A protein surface that mixes positive charges with exposed nonpolar groups poses a double problem: a binder must cover the greasy parts without stranding the charges away from water or a partner. The site considered here, on an anti-sigma factor antagonist from an Acidobacteriota bacterium, was of this kind, with arginines and lysines lying among nonpolar residues on a largely helical surface.

Target sequence: MIVGERRIGDVTVLDLKGRLVFDEGDAVLREHINALVEGGRTHIVLNLLDVTYVDSCGIGVLVSKFVSLRRKGGDLRLVHVTPRSRRLMEITKLMDVFRIFESEAEAIASFSGEPAA

Starting nanobody (VHH) sequence: QVQLQESGGGLVQPGGSLRLSCAASGRTDKDSAMGWFRQAPGKGREFVASIFWDDGDTDYTDSVKGRFTISRDNAKNTMYLQMNNLKPEDTATYYCARGYFVPGVDPLLLFKHWGQGTQVTVSS

Backbone model:
Amino acid sequence: MIVGERRIGDVTVLDLKGRLVFDEGDAVLREHINALVEGGRTHIVLNLLDVTYVDSCGIGVLVSKFVSLRRKGGDLRLVHVTPRSRRLMEITKLMDVFRIFESEAEAIASFSGEPAA
Amino acid sequence: QVQLQESGGGLVQPGGSLRLSCAASGRTDKDSAMGWFRQAPGKGREFVASIFWDDGDTDYTDSVKGRFTISRDNAKNTMYLQMNNLKPEDTATYYCARGYFVPGVDPLLLFKHWGQGTQVTVSS
């Protein structure tokens, strides 16, 4: 899995490409978000458009990092949730946990007026 | 693999005390929490208290604040719930759980691993 990073003000957009699965994509994403938090960046948008496959371990990383970010006063917000990812989040009852947006612009704007970390 | 085992339940009079224990096995994610939930007959499972495993930060449901204390012993990988000034309304099956806690998010969505439960009965 490949993680592209774009910085738009105090918002970081992560463009995920490939497989978000055990012992591959989950580790890559975890390490990337950990580094952003260490650098003081806690307003994160995940772009899931190019995620081709996701398993329960991949969803678990989303939950773990969501918790980590919320404890630091930030958030993990999602855009372009694919039918595959949506179905897995519905089965695990996680659709109500995340803020999910139809467009990247809306997701980025959702952080306007949020306290800086 | 995570395994959770509760103990310490029983019958107690109103105003009495009990201490519940939850022995955990397996590794703990640094961002994870342990918690206590309870389920009275004919009711849904409700959150009681949580503790972050890394730093010991705690949260409680309003009805138990000042009466219940959650704690942990990292050396024994064990969580405790000290229950004081017990009331008949506290009667329930108490469950130990592992997962995540975020204020403002329903804890039942984030706690995924559960013990078998221990019965607490508060009766005169």

All structures and effects on binding were computed, and none was tested by experiment. Residues are numbered sequentially along each chain, not by an antibody scheme.

All three binding loops met the target in the starting model. In CDR1, Asp29 hydrogen-bonded to target Ser64, and Asp31 formed a salt bridge with Lys65. In CDR2, Asp55 and Asp57 paired with target Arg71, while Phe52 lay against Val67 and Arg71. CDR3 supplied nonpolar contacts through Tyr100, Val102, Leu109 and Leu110. Each design was made from, and compared with, the best sequence so far, called the template.

## Design 1: positions 100 and 109

The CDR3 replacements p.Tyr100Arg and p.Leu109Ser together came out behind in the prediction. In the template, Tyr100 covered target Val63, Ser64 and Val67, and Leu109 rested against target Lys93. The variant could not be placed reliably, so its contacts were unknown. Both changes gave up nonpolar surface, and arginine brought positive charge to an already basic site, so either could have been responsible.

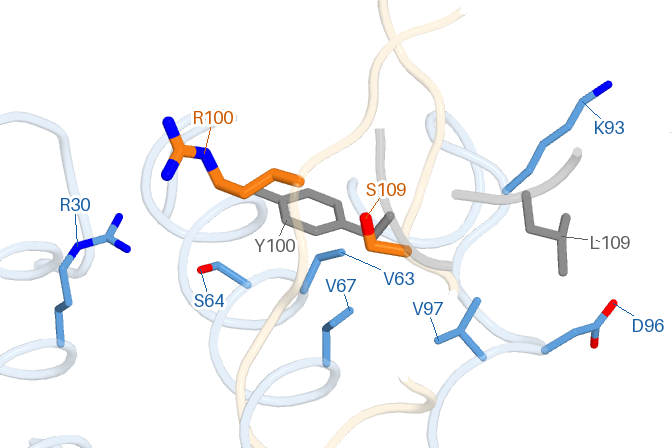
Replacements p.Tyr100Arg and p.Leu109Ser are laid onto the template's pose, with old side chains gray, new ones orange, and target Arg30, Val63, Ser64, Val67, Lys93, Asp96 and Val97 blue. Each close-up shows one of several predicted models, with close polar atoms joined by dashes; the text counts only contacts that most of the models share.

## Design 2: position 110

With p.Leu110Gln in CDR3, the design fell behind the template. Leu110 had lain against Val97 in a target loop, and the glutamine variant had no dependable binding geometry. An amide needs hydrogen-bond partners that a valine side chain cannot offer, which may explain the loss.

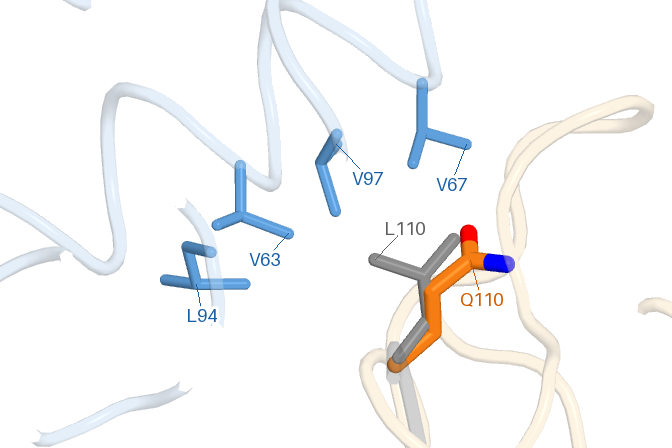
The p.Leu110Gln variant is superimposed on the template's pose beside target Val63, Val67, Leu94 and Val97.

## Design 3: position 111

Adding a hydroxyl through p.Phe111Tyr, also in CDR3, put the design behind. Phe111 had no persistent contact with the target, and the variant's placement was uncertain, so the contacts did not explain this result.

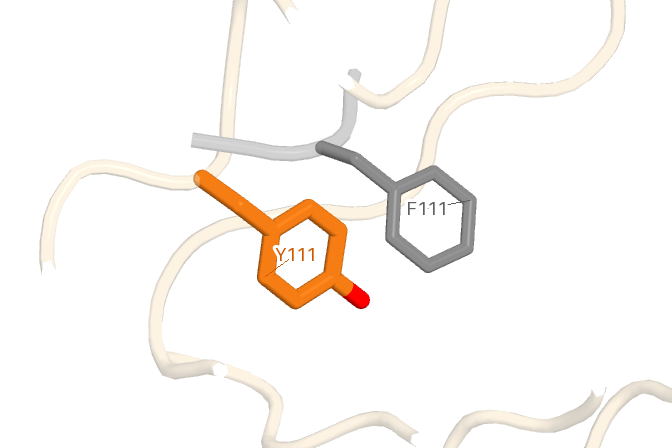
The p.Phe111Tyr replacement appears with no target residue close enough to draw.

## Design 4: position 102

The CDR3 replacement p.Val102Leu came out ahead in the prediction and entered the template. Valine had touched target Phe66, Val67 and Arg70, whereas leucine kept only Phe66 and Arg70. The binder also shifted, and its Tyr100 gained a hydrogen bond to target Ser64.

Leucine reaches farther than valine and suits both an aromatic ring and the hydrocarbon stem of an arginine. Since it acquired no new partner, the benefit may have come from how the whole binder resettled.

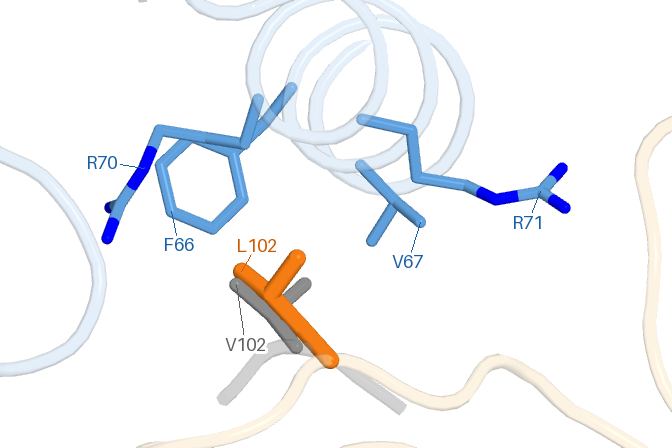
Target Phe66, Val67, Arg70 and Arg71 are drawn around p.Val102Leu.

## Design 5: position 101

Exchanging a ring for a flexible chain with p.Phe101Met left the design behind the new template. This CDR3 phenylalanine had only grazed target Val67, yet the methionine variant found no trustworthy pose. So faint a contact hardly accounted for the outcome, and the ring may instead have helped to shape the loop.

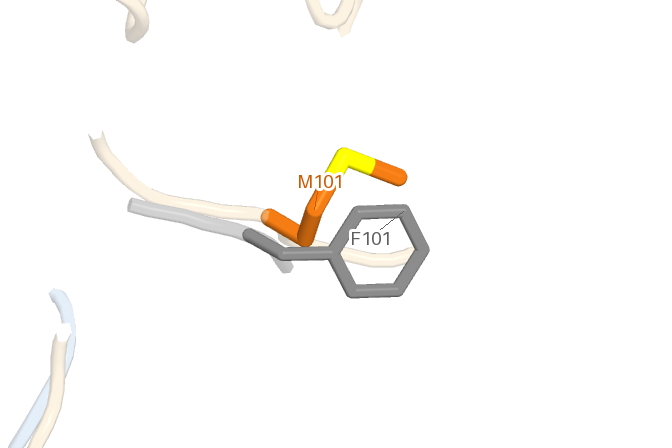
The view of p.Phe101Met has no target residue within drawing range.

## Design 6: positions 52 and 101

The combination of p.Phe52Tyr in CDR2 and p.Phe101Tyr in CDR3 came out ahead, and both were carried forward. Phe52 had contacted target Val67 and Arg71, while Tyr52 lay against Arg71 alone. Tyr101 brushed target Val67 just as phenylalanine had.

Tyrosine keeps a flat ring, a good partner for arginine, while making its edge more compatible with water. That may have helped, but no new hydrogen bond to the target appeared, and neither replacement could be credited separately.

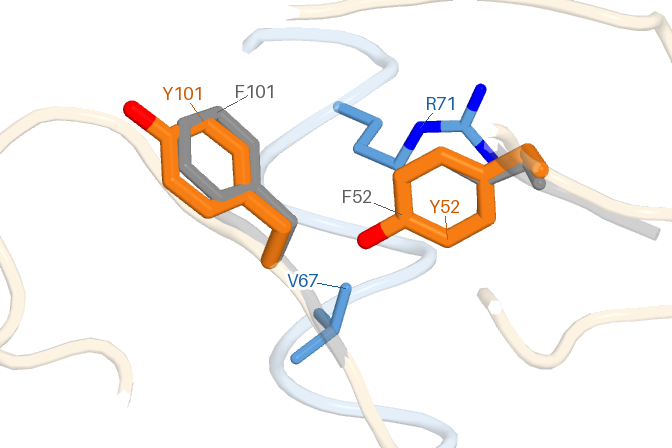
Replacements p.Phe52Tyr and p.Phe101Tyr are shown with target Val67 and Arg71.

## Design 7: positions 54 and 102

Pairing p.Asp54Glu in CDR2 with the reversion p.Leu102Val put the design far behind. Asp54 had made marginal contact with target Arg71, and Leu102 had rested on target Phe66 and Arg70. No reliable complex emerged for the variant. Design 4 suggested that returning to valine was costly, although the longer acid could also have contributed.

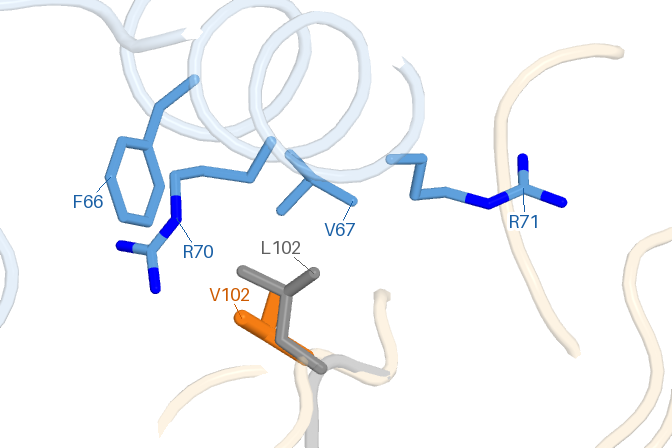
The p.Leu102Val replacement is overlaid on the template's pose with target Phe66, Val67, Arg70 and Arg71.

## Design 8: position 110

The prediction placed p.Leu110Asp far behind. In this template, Leu110 only skimmed target Val63 and Leu94, and the aspartate variant could not be positioned with confidence. Taking a carboxylate out of water beside nonpolar groups is expensive, even on a basic site. Together with the earlier glutamine, this suggested that position 110 needed a hydrophobic side chain despite its light contacts.

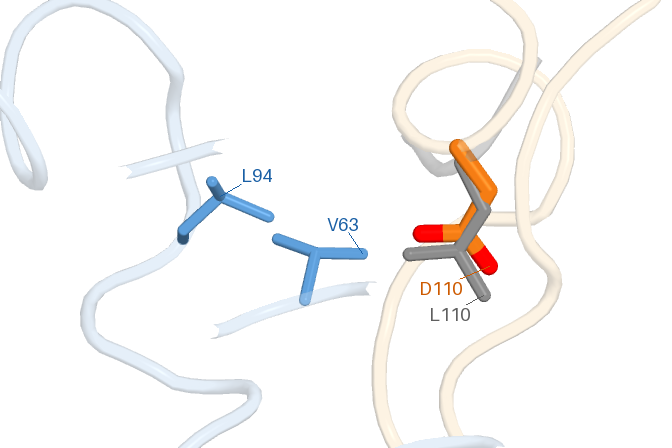
Target Val63 and Leu94 accompany p.Leu110Asp, laid onto the template's pose.

## Design 9: positions 54 and 101

A design carrying p.Asp54Val and p.Tyr101Gln came out far behind. The original residues had just reached target Arg71 and Val67, respectively, and the new contacts could not be established. Losing an acid near the arginine or losing the CDR3 ring might each have mattered, but their effects were inseparable here.

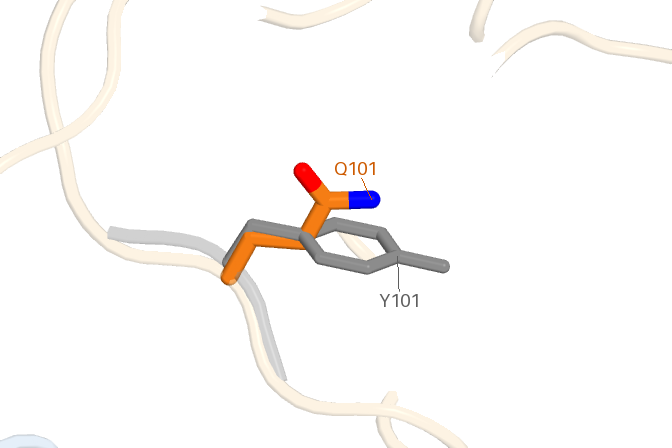
No target residue lies near enough to be drawn with p.Tyr101Gln.

## Design 10: position 109

With p.Leu109Ile, the design moved ahead in the prediction and became the template. Isoleucine preserved leucine's contact with target Lys93 and added one with Val97. The two side chains are isomers, but isoleucine branches closer to the backbone. That shape probably fitted better against the lysine's stem and the valine in this target loop.

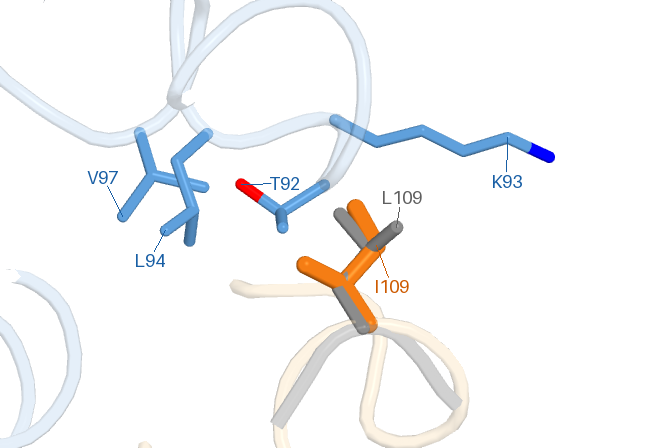
The p.Leu109Ile replacement is shown beside target Thr92, Lys93, Leu94 and Val97.

## Design 11: position 55

Lengthening a CDR2 acid through p.Asp55Glu sent the design far behind. Glutamate formed a salt bridge with target Arg71, as aspartate had, but the binder's pose moved. Accommodating the extra methylene may have disturbed the fit elsewhere. Keeping a charge pair was evidently not enough to keep the predicted binding.

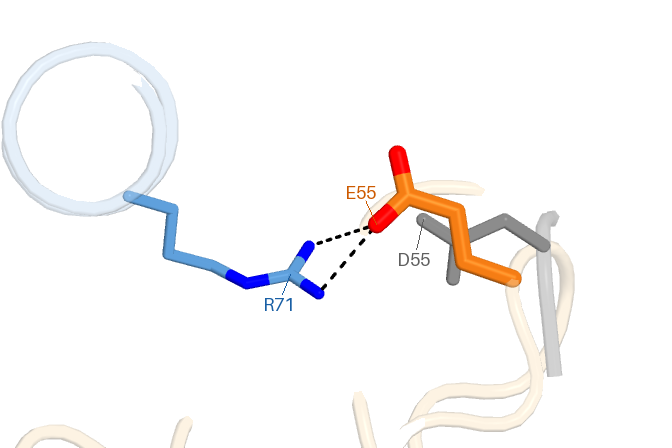
Target Arg71 is drawn next to p.Asp55Glu.

## Design 12: position 31

In CDR1, p.Asp31Thr came out behind. By this stage, Asp31 formed salt bridges with target Arg30 and Lys65 and a hydrogen bond to Ser64. Threonine held no lasting contact at all. Its neutral hydroxyl could not stand in for a carboxylate between positive charges, which was the likely reason for the loss.

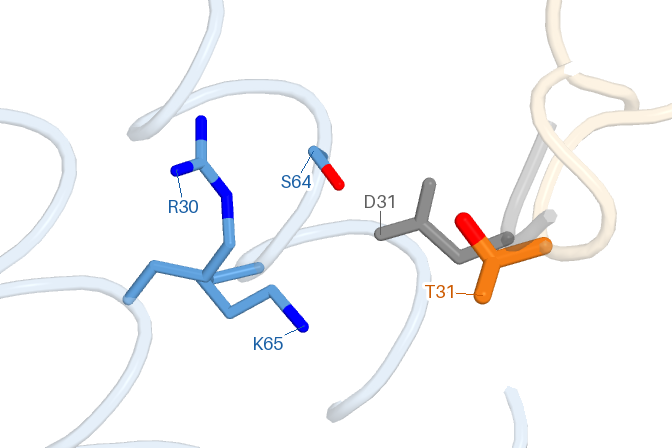
The p.Asp31Thr replacement appears with target Arg30, Ser64 and Lys65.

## Design 13: positions 54 and 102

Together, p.Asp54Arg and p.Leu102Met fell far behind the template. Arg54 lost the aspartate's faint contact with target Arg71, and Met102 touched target Val67 and Arg70 rather than Phe66 and Arg70. Elsewhere, binder Asp29 gained a hydrogen bond to target Ser64 and binder Asp31 met target Ser68, but binder Asp55 lost its salt bridge to Arg71.

The new positive charge may have upset the acidic cluster in CDR2, and leaving Phe66 may also have hurt. The added contacts did not compensate.

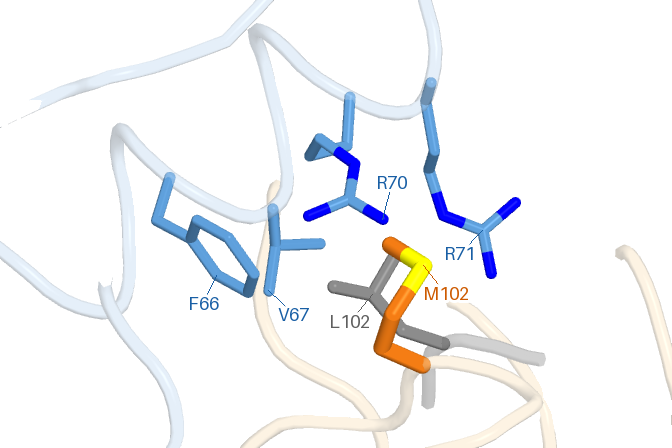
Target Phe66, Val67, Arg70 and Arg71 are shown with p.Leu102Met.

## Design 14: positions 52 and 100

The reversion p.Tyr52Phe, combined with p.Tyr100Leu, came out far behind in the prediction. Tyr52 had leaned on target Arg71, and Tyr100 had spanned target Val63, Ser64 and Val67. The variant's pose was unresolved. Leucine probably covered that stretch of helix less well than a broad ring, though the missing hydroxyl at position 52 could have shared the blame.

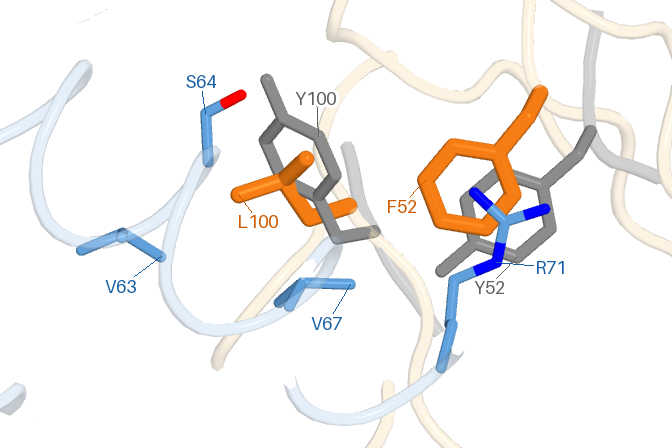
Replacements p.Tyr100Leu and p.Tyr52Phe are drawn with target Val63, Ser64, Val67 and Arg71.

## Design 15: position 101

On its own, p.Tyr101Ile left the design far behind. Tyrosine had made only glancing contact with target Val67, and the isoleucine variant gave no credible placement. As with methionine earlier, hydrophobicity alone did not suffice. A structural role for the ring was plausible, but the contacts could not establish it.

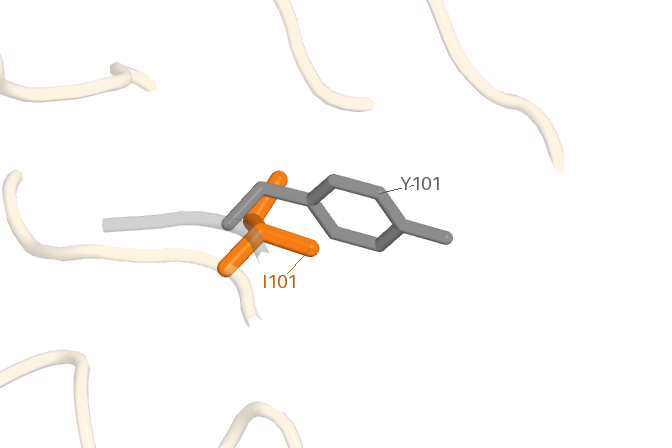
The p.Tyr101Ile replacement is shown without target residues, none being close enough.

## Design 16: positions 52 and 101

Removing two rings with p.Tyr52Asn and p.Tyr101Gly put the design far behind. Tyr52 had lain along target Arg71 and Tyr101 had grazed Val67, but where the variant sat remained unclear. Asparagine offered less surface to the arginine, and glycine may have loosened CDR3. Either or both could have caused the decline.

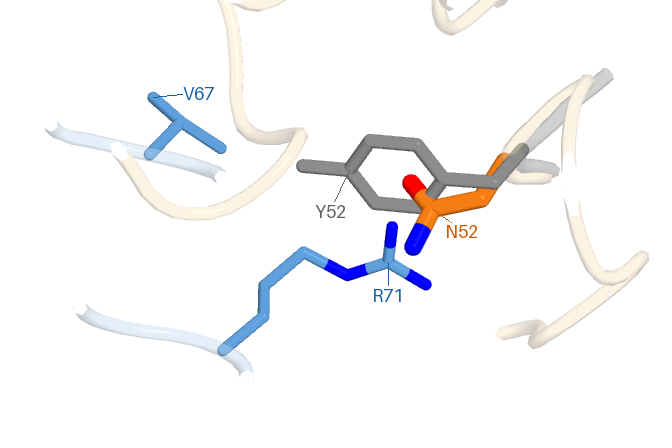
The p.Tyr52Asn replacement is laid onto the template's pose near target Val67 and Arg71.

## What the target wanted

Design 10 was the best overall, carrying p.Phe52Tyr, p.Phe101Tyr, p.Val102Leu and p.Leu109Ile. It came out far ahead of the starting nanobody in the prediction, and its interface was modeled with moderate confidence.

Final sequence: QVQLQESGGGLVQPGGSLRLSCAASGRTDKDSAMGWFRQAPGKGREFVASIYWDDGDTDYTDSVKGRFTISRDNAKNTMYLQMNNLKPEDTATYYCARGYYLPGVDPLILFKHWGQGTQVTVSS

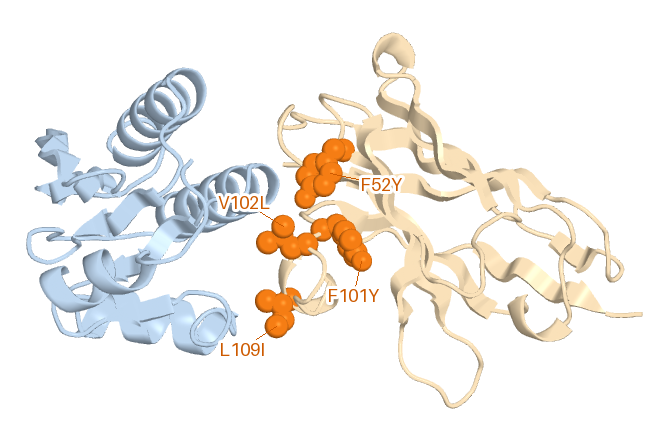
The whole final complex shows the target in pale blue and the binder in pale orange, with side chains that differ from the start as orange spheres.

For the charged parts of the site, the predictions favored aspartates: binder Asp31 against target Arg30, Lys65 and Ser64, and binder Asp55 and Asp57 against Arg71, with the ring of Tyr52 alongside that arginine. For the nonpolar parts, they favored closely fitted CDR3 side chains: Tyr100 over target Val63, Ser64 and Val67, Leu102 against Phe66 and Arg70, and Ile109 against Lys93 and Val97. They also favored an aromatic ring at binder position 101, leucine at 110 and phenylalanine at 111, although these touched the target little or not at all.

The predictions argued against neutralizing binder Asp31, lengthening Asp55, removing the ring at 101, shortening Leu102 to valine, or placing a polar side chain at 110. Less certainly, because the replacements came in pairs, they also argued against introducing arginine near this basic surface, changing Asp54, or giving up the rings at 52 and 100.